# Minibinder mutations against a Duganella DUF3717 protein

The target is a DUF3717 domain-containing protein from unclassified Duganella.

Target sequence: MSERIEVLQLEAWINRLRAAQPPEAAELSEPLQVLAELYGRMIYAGQSAVELADLGEAQRALLRRLAADAPAMGPT

Starting binder: MTDEEAKEIIKNMSDEELDEFIKMLEEHAKKSELLKEIVKELKEYEKNPETKKELKEVLLAWRGAFKAFLEKMQ

Co-folded model of the target and the binder:
Amino acid sequence: MSERIEVLQLEAWINRLRAAQPPEAAELSEPLQVLAELYGRMIYAGQSAVELADLGEAQRALLRRLAADAPAMGPT
Amino acid sequence: MTDEEAKEIIKNMSDEELDEFIKMLEEHAKKSELLKEIVKELKEYEKNPETKKELKEVLLAWRGAFKAFLEKMQ
């Protein structure tokens, strides 16, 4: 089973993590920086989605963790 | 591009390079709501010379998102 992450899902996760940070924080948390890097690369390339198989291990581990926190119906 | 390379490029941008960068981001943001929001904030800080520090702080905070764009400018 291949997993894909759409750019809109990335935006949703980024916004959720941003809301958890202090509003004046100067640095994005490490998970946020990972998501931000993927997001920016997708936007620059004009990509609407990315395959998890094409990502590094740290990116995949973070994304799987975030997906596991989704509503119970999300993965199917 | 490394994180430190991105930081150095942003720290050393001239006012003219900042303006060009923001315009490039705005062009790519047409279908991206999050990037539109970030660009709006950058443009607000760019309007006021007294907020130039805040302008660079936002760029530095989001530097991971901008790496591909920064490489384009190199």

All structures and outcomes here are computed predictions, not experimental measurements.

## 1. E37F/R63M

With E37F/R63M, predicted affinity decreases relative to the starting design, so neither mutation is kept. Binder E37 in helix 3 and R63 in helix 4 form salt bridges with target R18 and E27, respectively. Their hydrophobic replacements only graze the target. Losing these pairs probably hurts, even though binder K7 picks up target E27.

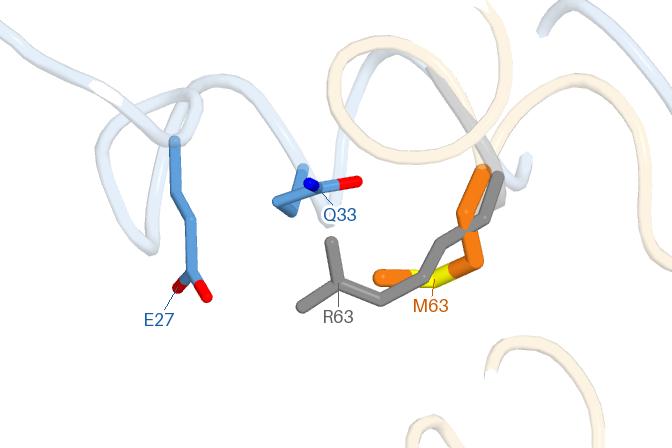
R63M near target E27 and Q33, with the old side chain gray, the new one orange and target residues blue. Each close-up shows one of several predicted models, with close polar atoms joined by dashes; the text counts only contacts that most of the models share.

## 2. A61K/W62D

A61K/W62D, in helix 4, scores below the starting design. The new lysine hydrogen-bonds to the backbone of target A25 and rests against L28. However, aspartate cannot reproduce the tryptophan's packing across target I14, R18, L28 and A36, and binder E37 loses its salt bridge. Removing the large ring is the likelier cause.

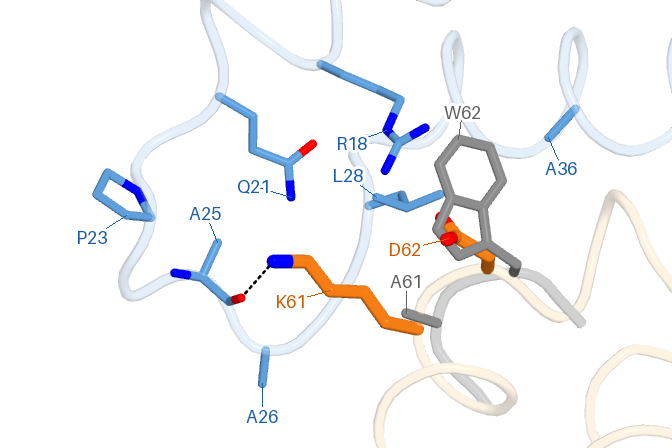
A61K/W62D with target R18, A25, L28 and A36.

## 3. H28L/A61F

The H28L/A61F variant is predicted to bind more weakly than the starting design. In helix 2, leucine lies against target Y44 as histidine does. Phenylalanine adds packing along the target's A26–L28 loop, while binder W62 loses its contact with target A36. These changes offer no clear explanation for the decline.

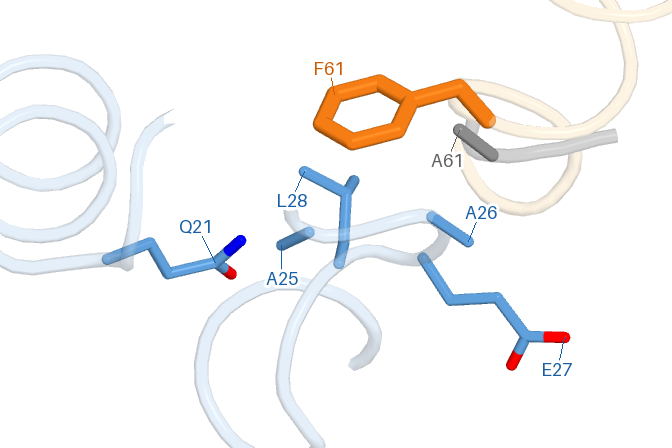
A61F beside target A26, E27 and L28.

## 4. L35F/E37Q

L35F/E37Q, in helix 3, leaves predicted affinity about unchanged, and the starting design stays. Phenylalanine keeps leucine's contacts with target Y39 and extends to I43. Glutamine gives up the salt bridge to target R18, and binder S32 loses hydrogen bonds to target E11 and Y39. Added packing may offset these polar losses.

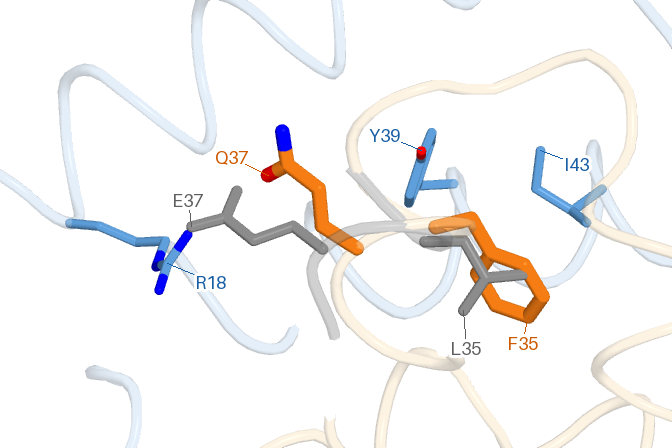
L35F/E37Q with target R18, Y39 and I43.

## 5. A61N/G64H

Predicted affinity increases with A61N/G64H, which becomes the best design so far. Binder position 61 still only brushes the target loop. Further along helix 4, histidine supplies a side chain where glycine has none, packing against target Q33 and hydrogen-bonding to it. That plausibly explains the gain, although neither mutation is tested alone.

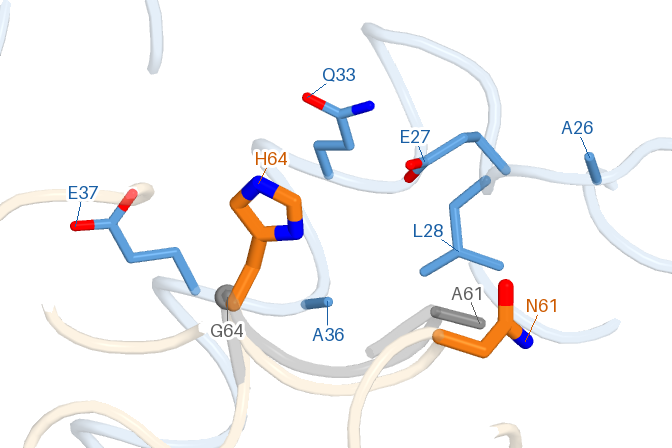
A61N/G64H with target A26, L28, Q33 and E37.

## 6. E33A/A65N

E33A/A65N scores far below the best design so far. Binder position 33, in helix 3, retains its backbone hydrogen bond to target E11. In helix 4, asparagine replaces alanine against target A36, where burying a polar amide may be costly. Binder W62 also loses packing with target I14 and A36, and binder L35 loses its backbone hydrogen bond to target Y39.

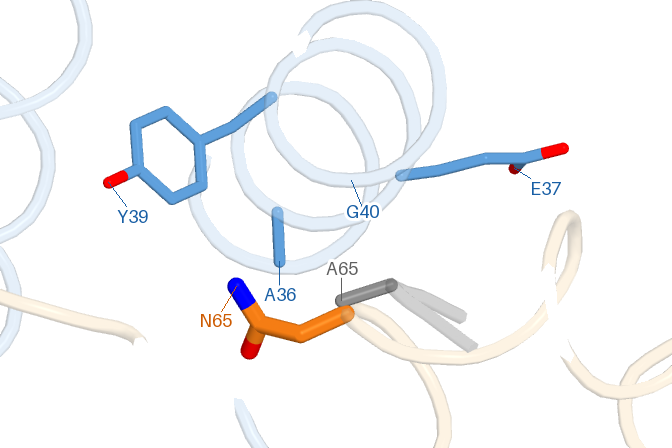
A65N facing target A36, E37, Y39 and G40.

## 7. A65L/K72E

The predicted effect of A65L/K72E is positive, and both helix 4 mutations are carried forward. Leucine extends alanine's contact with target A36 to Y39 and G40, suggesting that this patch has room for a larger hydrophobic group. Glutamate keeps lysine's packing against target Y44 and adds a hydrogen bond. Either mutation could outweigh the losses elsewhere, which include the backbone hydrogen bonds of binder E33 and L35.

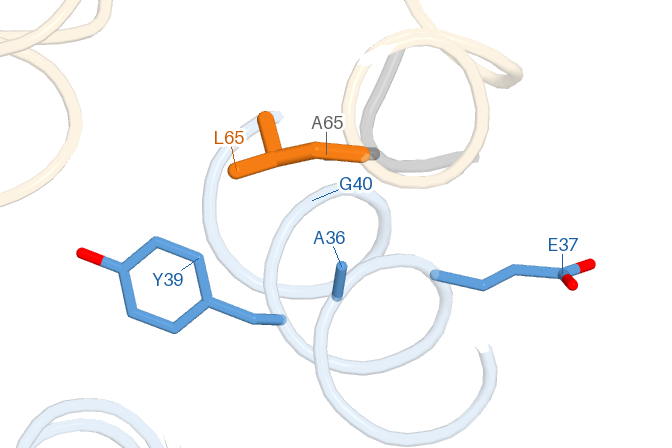
A65L facing target A36, E37, Y39 and G40.

## 8. E33N/L34F

Adding E33N/L34F to the new best design so far lowers predicted affinity. Binder position 33 only skims target E11 either way. In helix 3, binder L34 nestles against target E11, I14 and Y39, with a backbone hydrogen bond to E11. Phenylalanine loses that bond and reaches target R18, whose salt bridge to binder E37 disappears. The ring may crowd this site.

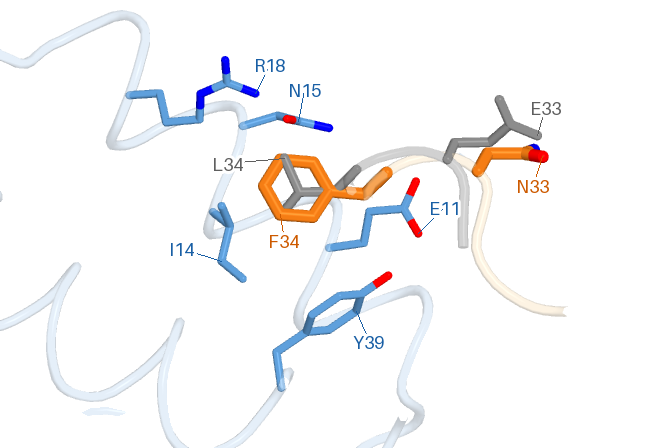
E33N/L34F with target E11, I14, R18 and Y39.

## 9. L34Y/E71M

L34Y/E71M has a strongly negative predicted effect. Binder position 71, in helix 4, makes no lasting target contact in either form, so tyrosine is the likelier cause. It loses leucine's packing with target I14 and backbone hydrogen bond to E11. Binder S32 also lets go of target Y39 and I43, and the salt bridge to target R18 breaks.

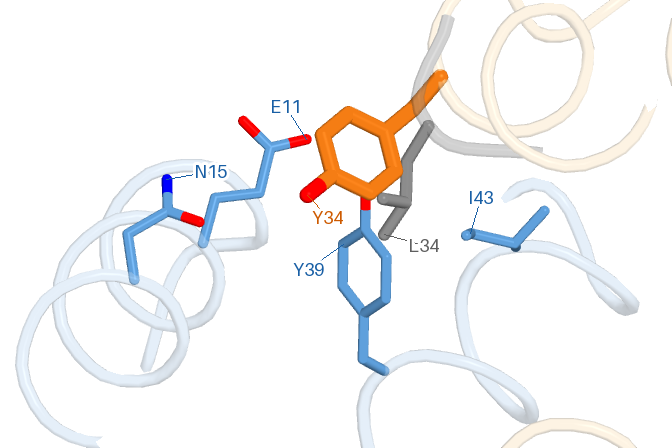
L34Y near target E11 and Y39, with the old binder laid onto the new pose.

## 10. L34F/N61D

L34F/N61D is predicted to bind more weakly than the best design so far. Binder position 61 remains at the fringe of the interface. Phenylalanine again reaches target R18, and both the backbone hydrogen bond to target E11 and the R18 salt bridge vanish. The same pattern with a different partner mutation points toward L34F.

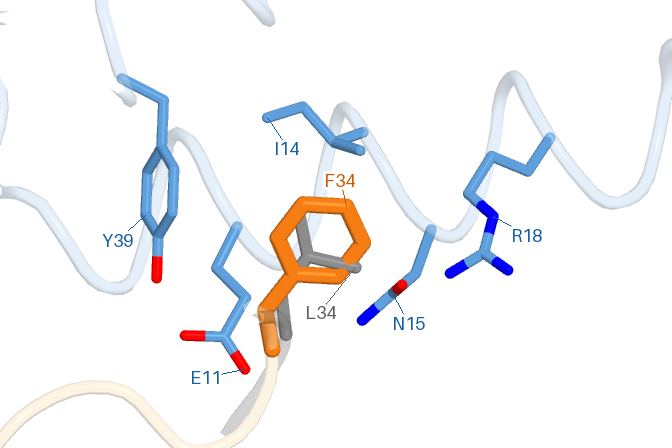
L34F among target E11, I14, R18 and Y39.

## 11. E33N/E72F

E33N/E72F scores about level with the best design so far and is not kept. Asparagine, like glutamate, hardly meets target E11. Phenylalanine maintains packing against target Y44 without the hydrogen bond, so that bond is perhaps dispensable when an aromatic ring takes its place.

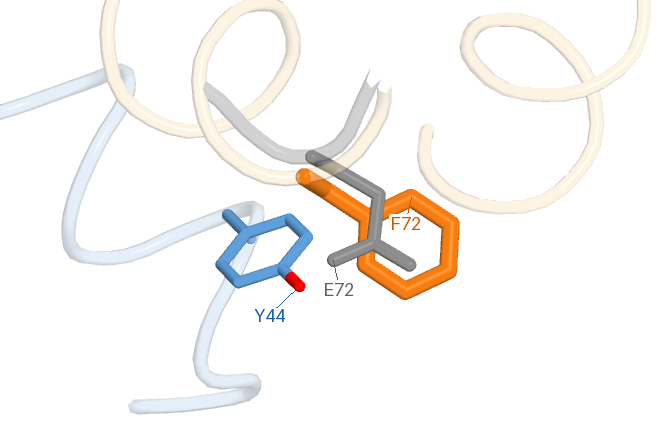
E72F beside target Y44.

## 12. E37K/K67N

The predicted effect of E37K/K67N is roughly neutral, and the pair is set aside. In helix 3, lysine abandons the salt bridge with target R18. In helix 4, asparagine trades a salt bridge to target E37 for a hydrogen bond. Restored backbone hydrogen bonds from binder E33 and L35, plus binder A68 packing against target R41, may compensate.

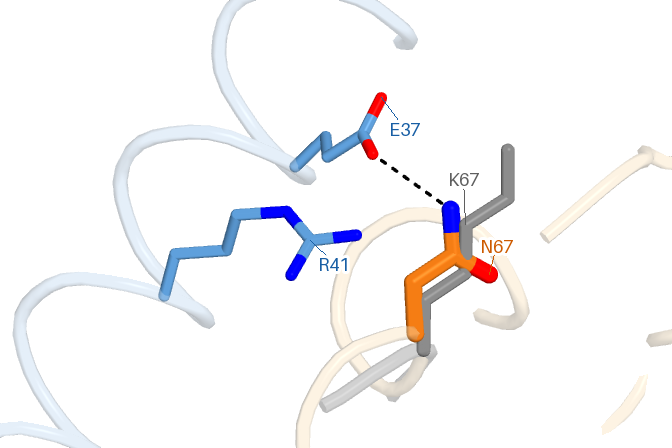
K67N near target E37 and R41.

## 13. L34G/F69Y

Predicted affinity decreases with L34G/F69Y. Glycine removes the side chain that covers target E11, I14 and Y39, and the salt bridge to target R18 is lost too. In helix 4, tyrosine keeps phenylalanine's contact with target Y44 but shifts from G40 to I43. The vacated leucine site seems the larger problem.

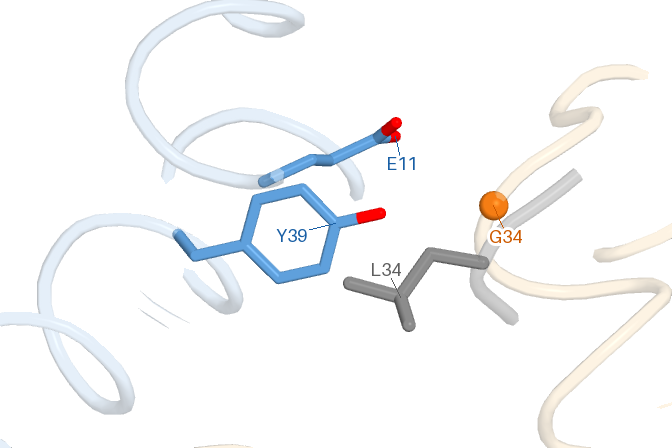
L34G near target E11 and Y39, with the old binder superimposed on the new pose.

## 14. E33P/N61K

The E33P/N61K variant is predicted to bind more tightly and becomes the best design so far. Two glancing contacts turn into packing: proline against target E11 and lysine against target L28. Binder H64 also gains contact with target E37. Proline may steady the start of helix 3 while removing a negative charge near target E11, but the two mutations' contributions cannot be separated.

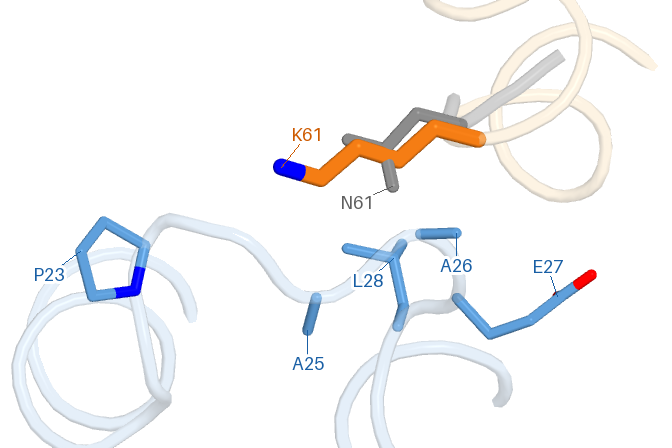
N61K alongside target A25, A26, E27 and L28.

## 15. L35F/E72V

L35F/E72V scores below the updated best design so far. Phenylalanine engages target Y39 and I43 more fully than leucine, but binder S32 loses its hold on both, and binder P33 stops packing against target E11. Valine touches target Y44 without glutamate's hydrogen bond. The losses apparently outweigh the added packing.

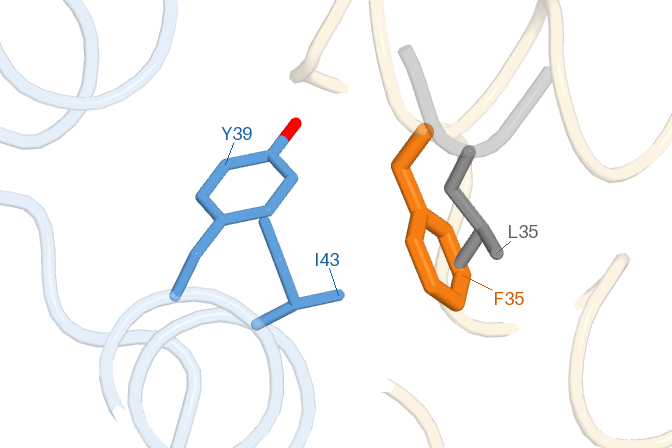
L35F beside target Y39 and I43.

## 16. S32A/K61A

For S32A/K61A, the predicted effect is negative. In the binder loop before helix 3, alanine still meets target I43 but lacks serine's hydroxyl and its hydrogen bond to target Y39. Shortening the lysine removes most of its contact with target L28. Either loss could matter.

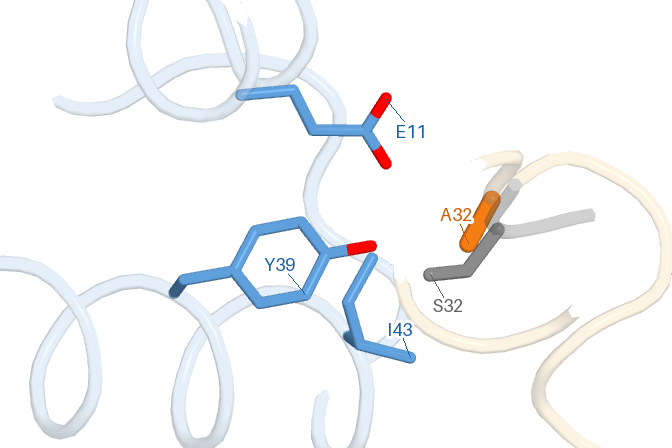
S32A with target E11, Y39 and I43.

## 17. E37Q/R63K

E37Q/R63K lowers predicted affinity. Glutamine reduces the salt bridge with target R18 to a hydrogen bond. Lysine preserves arginine's charge yet fails to hold target E27, suggesting that arginine's reach and broad charged head matter here.

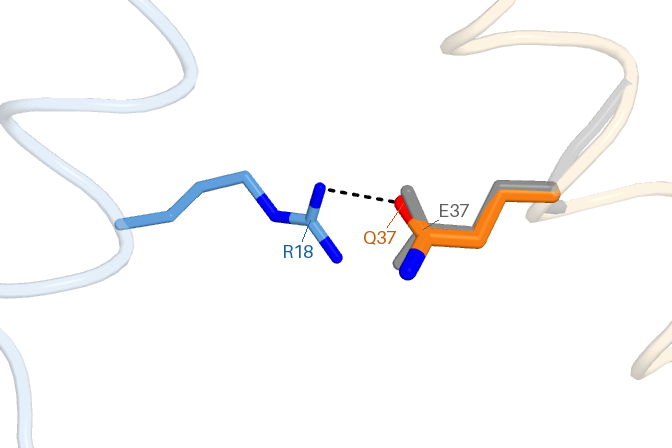
E37Q opposite target R18.

## 18. A68S/F69M

With A68S/F69M, predicted affinity is about the same, and neither helix 4 mutation is adopted. Both binder positions continue to lie against target Y44, although methionine drops phenylalanine's contact with target G40. This patch appears to tolerate modest changes.

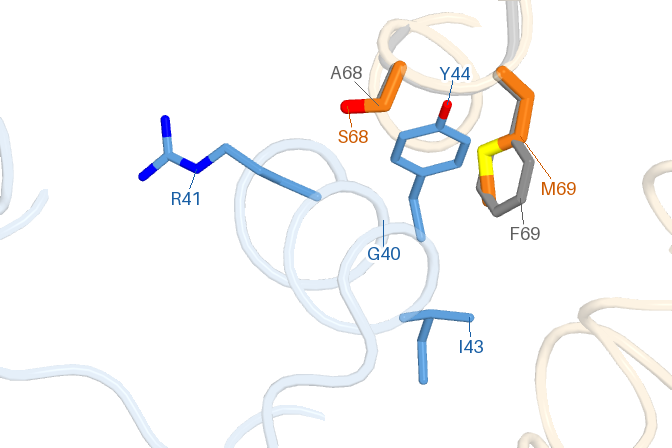
A68S/F69M with target G40, R41, I43 and Y44.

## The final design and what the target wants

The overall best is variant 14, carrying E33P/A61K/G64H/A65L/K72E relative to the starting design. It scores far above that design, and its interface is predicted with confidence.

Final binder: MTDEEAKEIIKNMSDEELDEFIKMLEEHAKKSPLLKEIVKELKEYEKNPETKKELKEVLLKWRHLFKAFLEEMQ

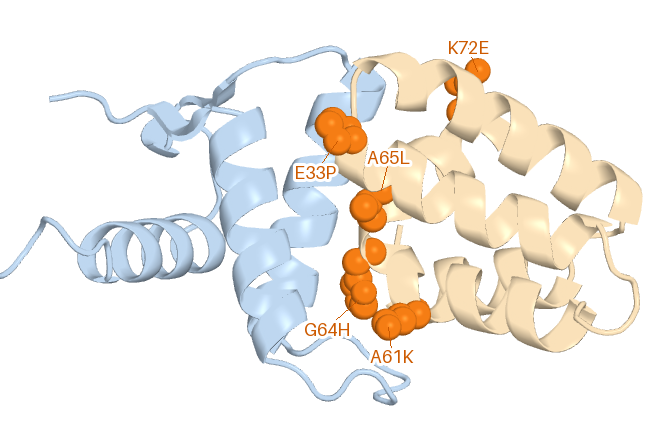
The final complex, with the target pale blue, the binder pale orange and side chains that differ from the start as orange spheres.

The predictions favor a hydrophobic center on the binder: L34 against target I14 and Y39, W62 across target I14, R18 and L28, and L65 over target A36, Y39 and G40. Binder H28, A68, F69 and E72 surround target Y44, with some latitude at the last three positions.

Around this center, they favor binder S32 hydrogen-bonding to target Y39, P33 against target E11, K61 against target L28, H64 against target Q33 and R63 paired with target E27. The salt bridges from binder E37 and K67 appear replaceable when other contacts compensate.

The predictions argue against aromatic residues or glycine at binder position 34, aspartate at 62, asparagine at 65, and giving up the salt bridges to target R18 and E27 together. Because every variant combines two mutations, these single-position preferences remain inferences.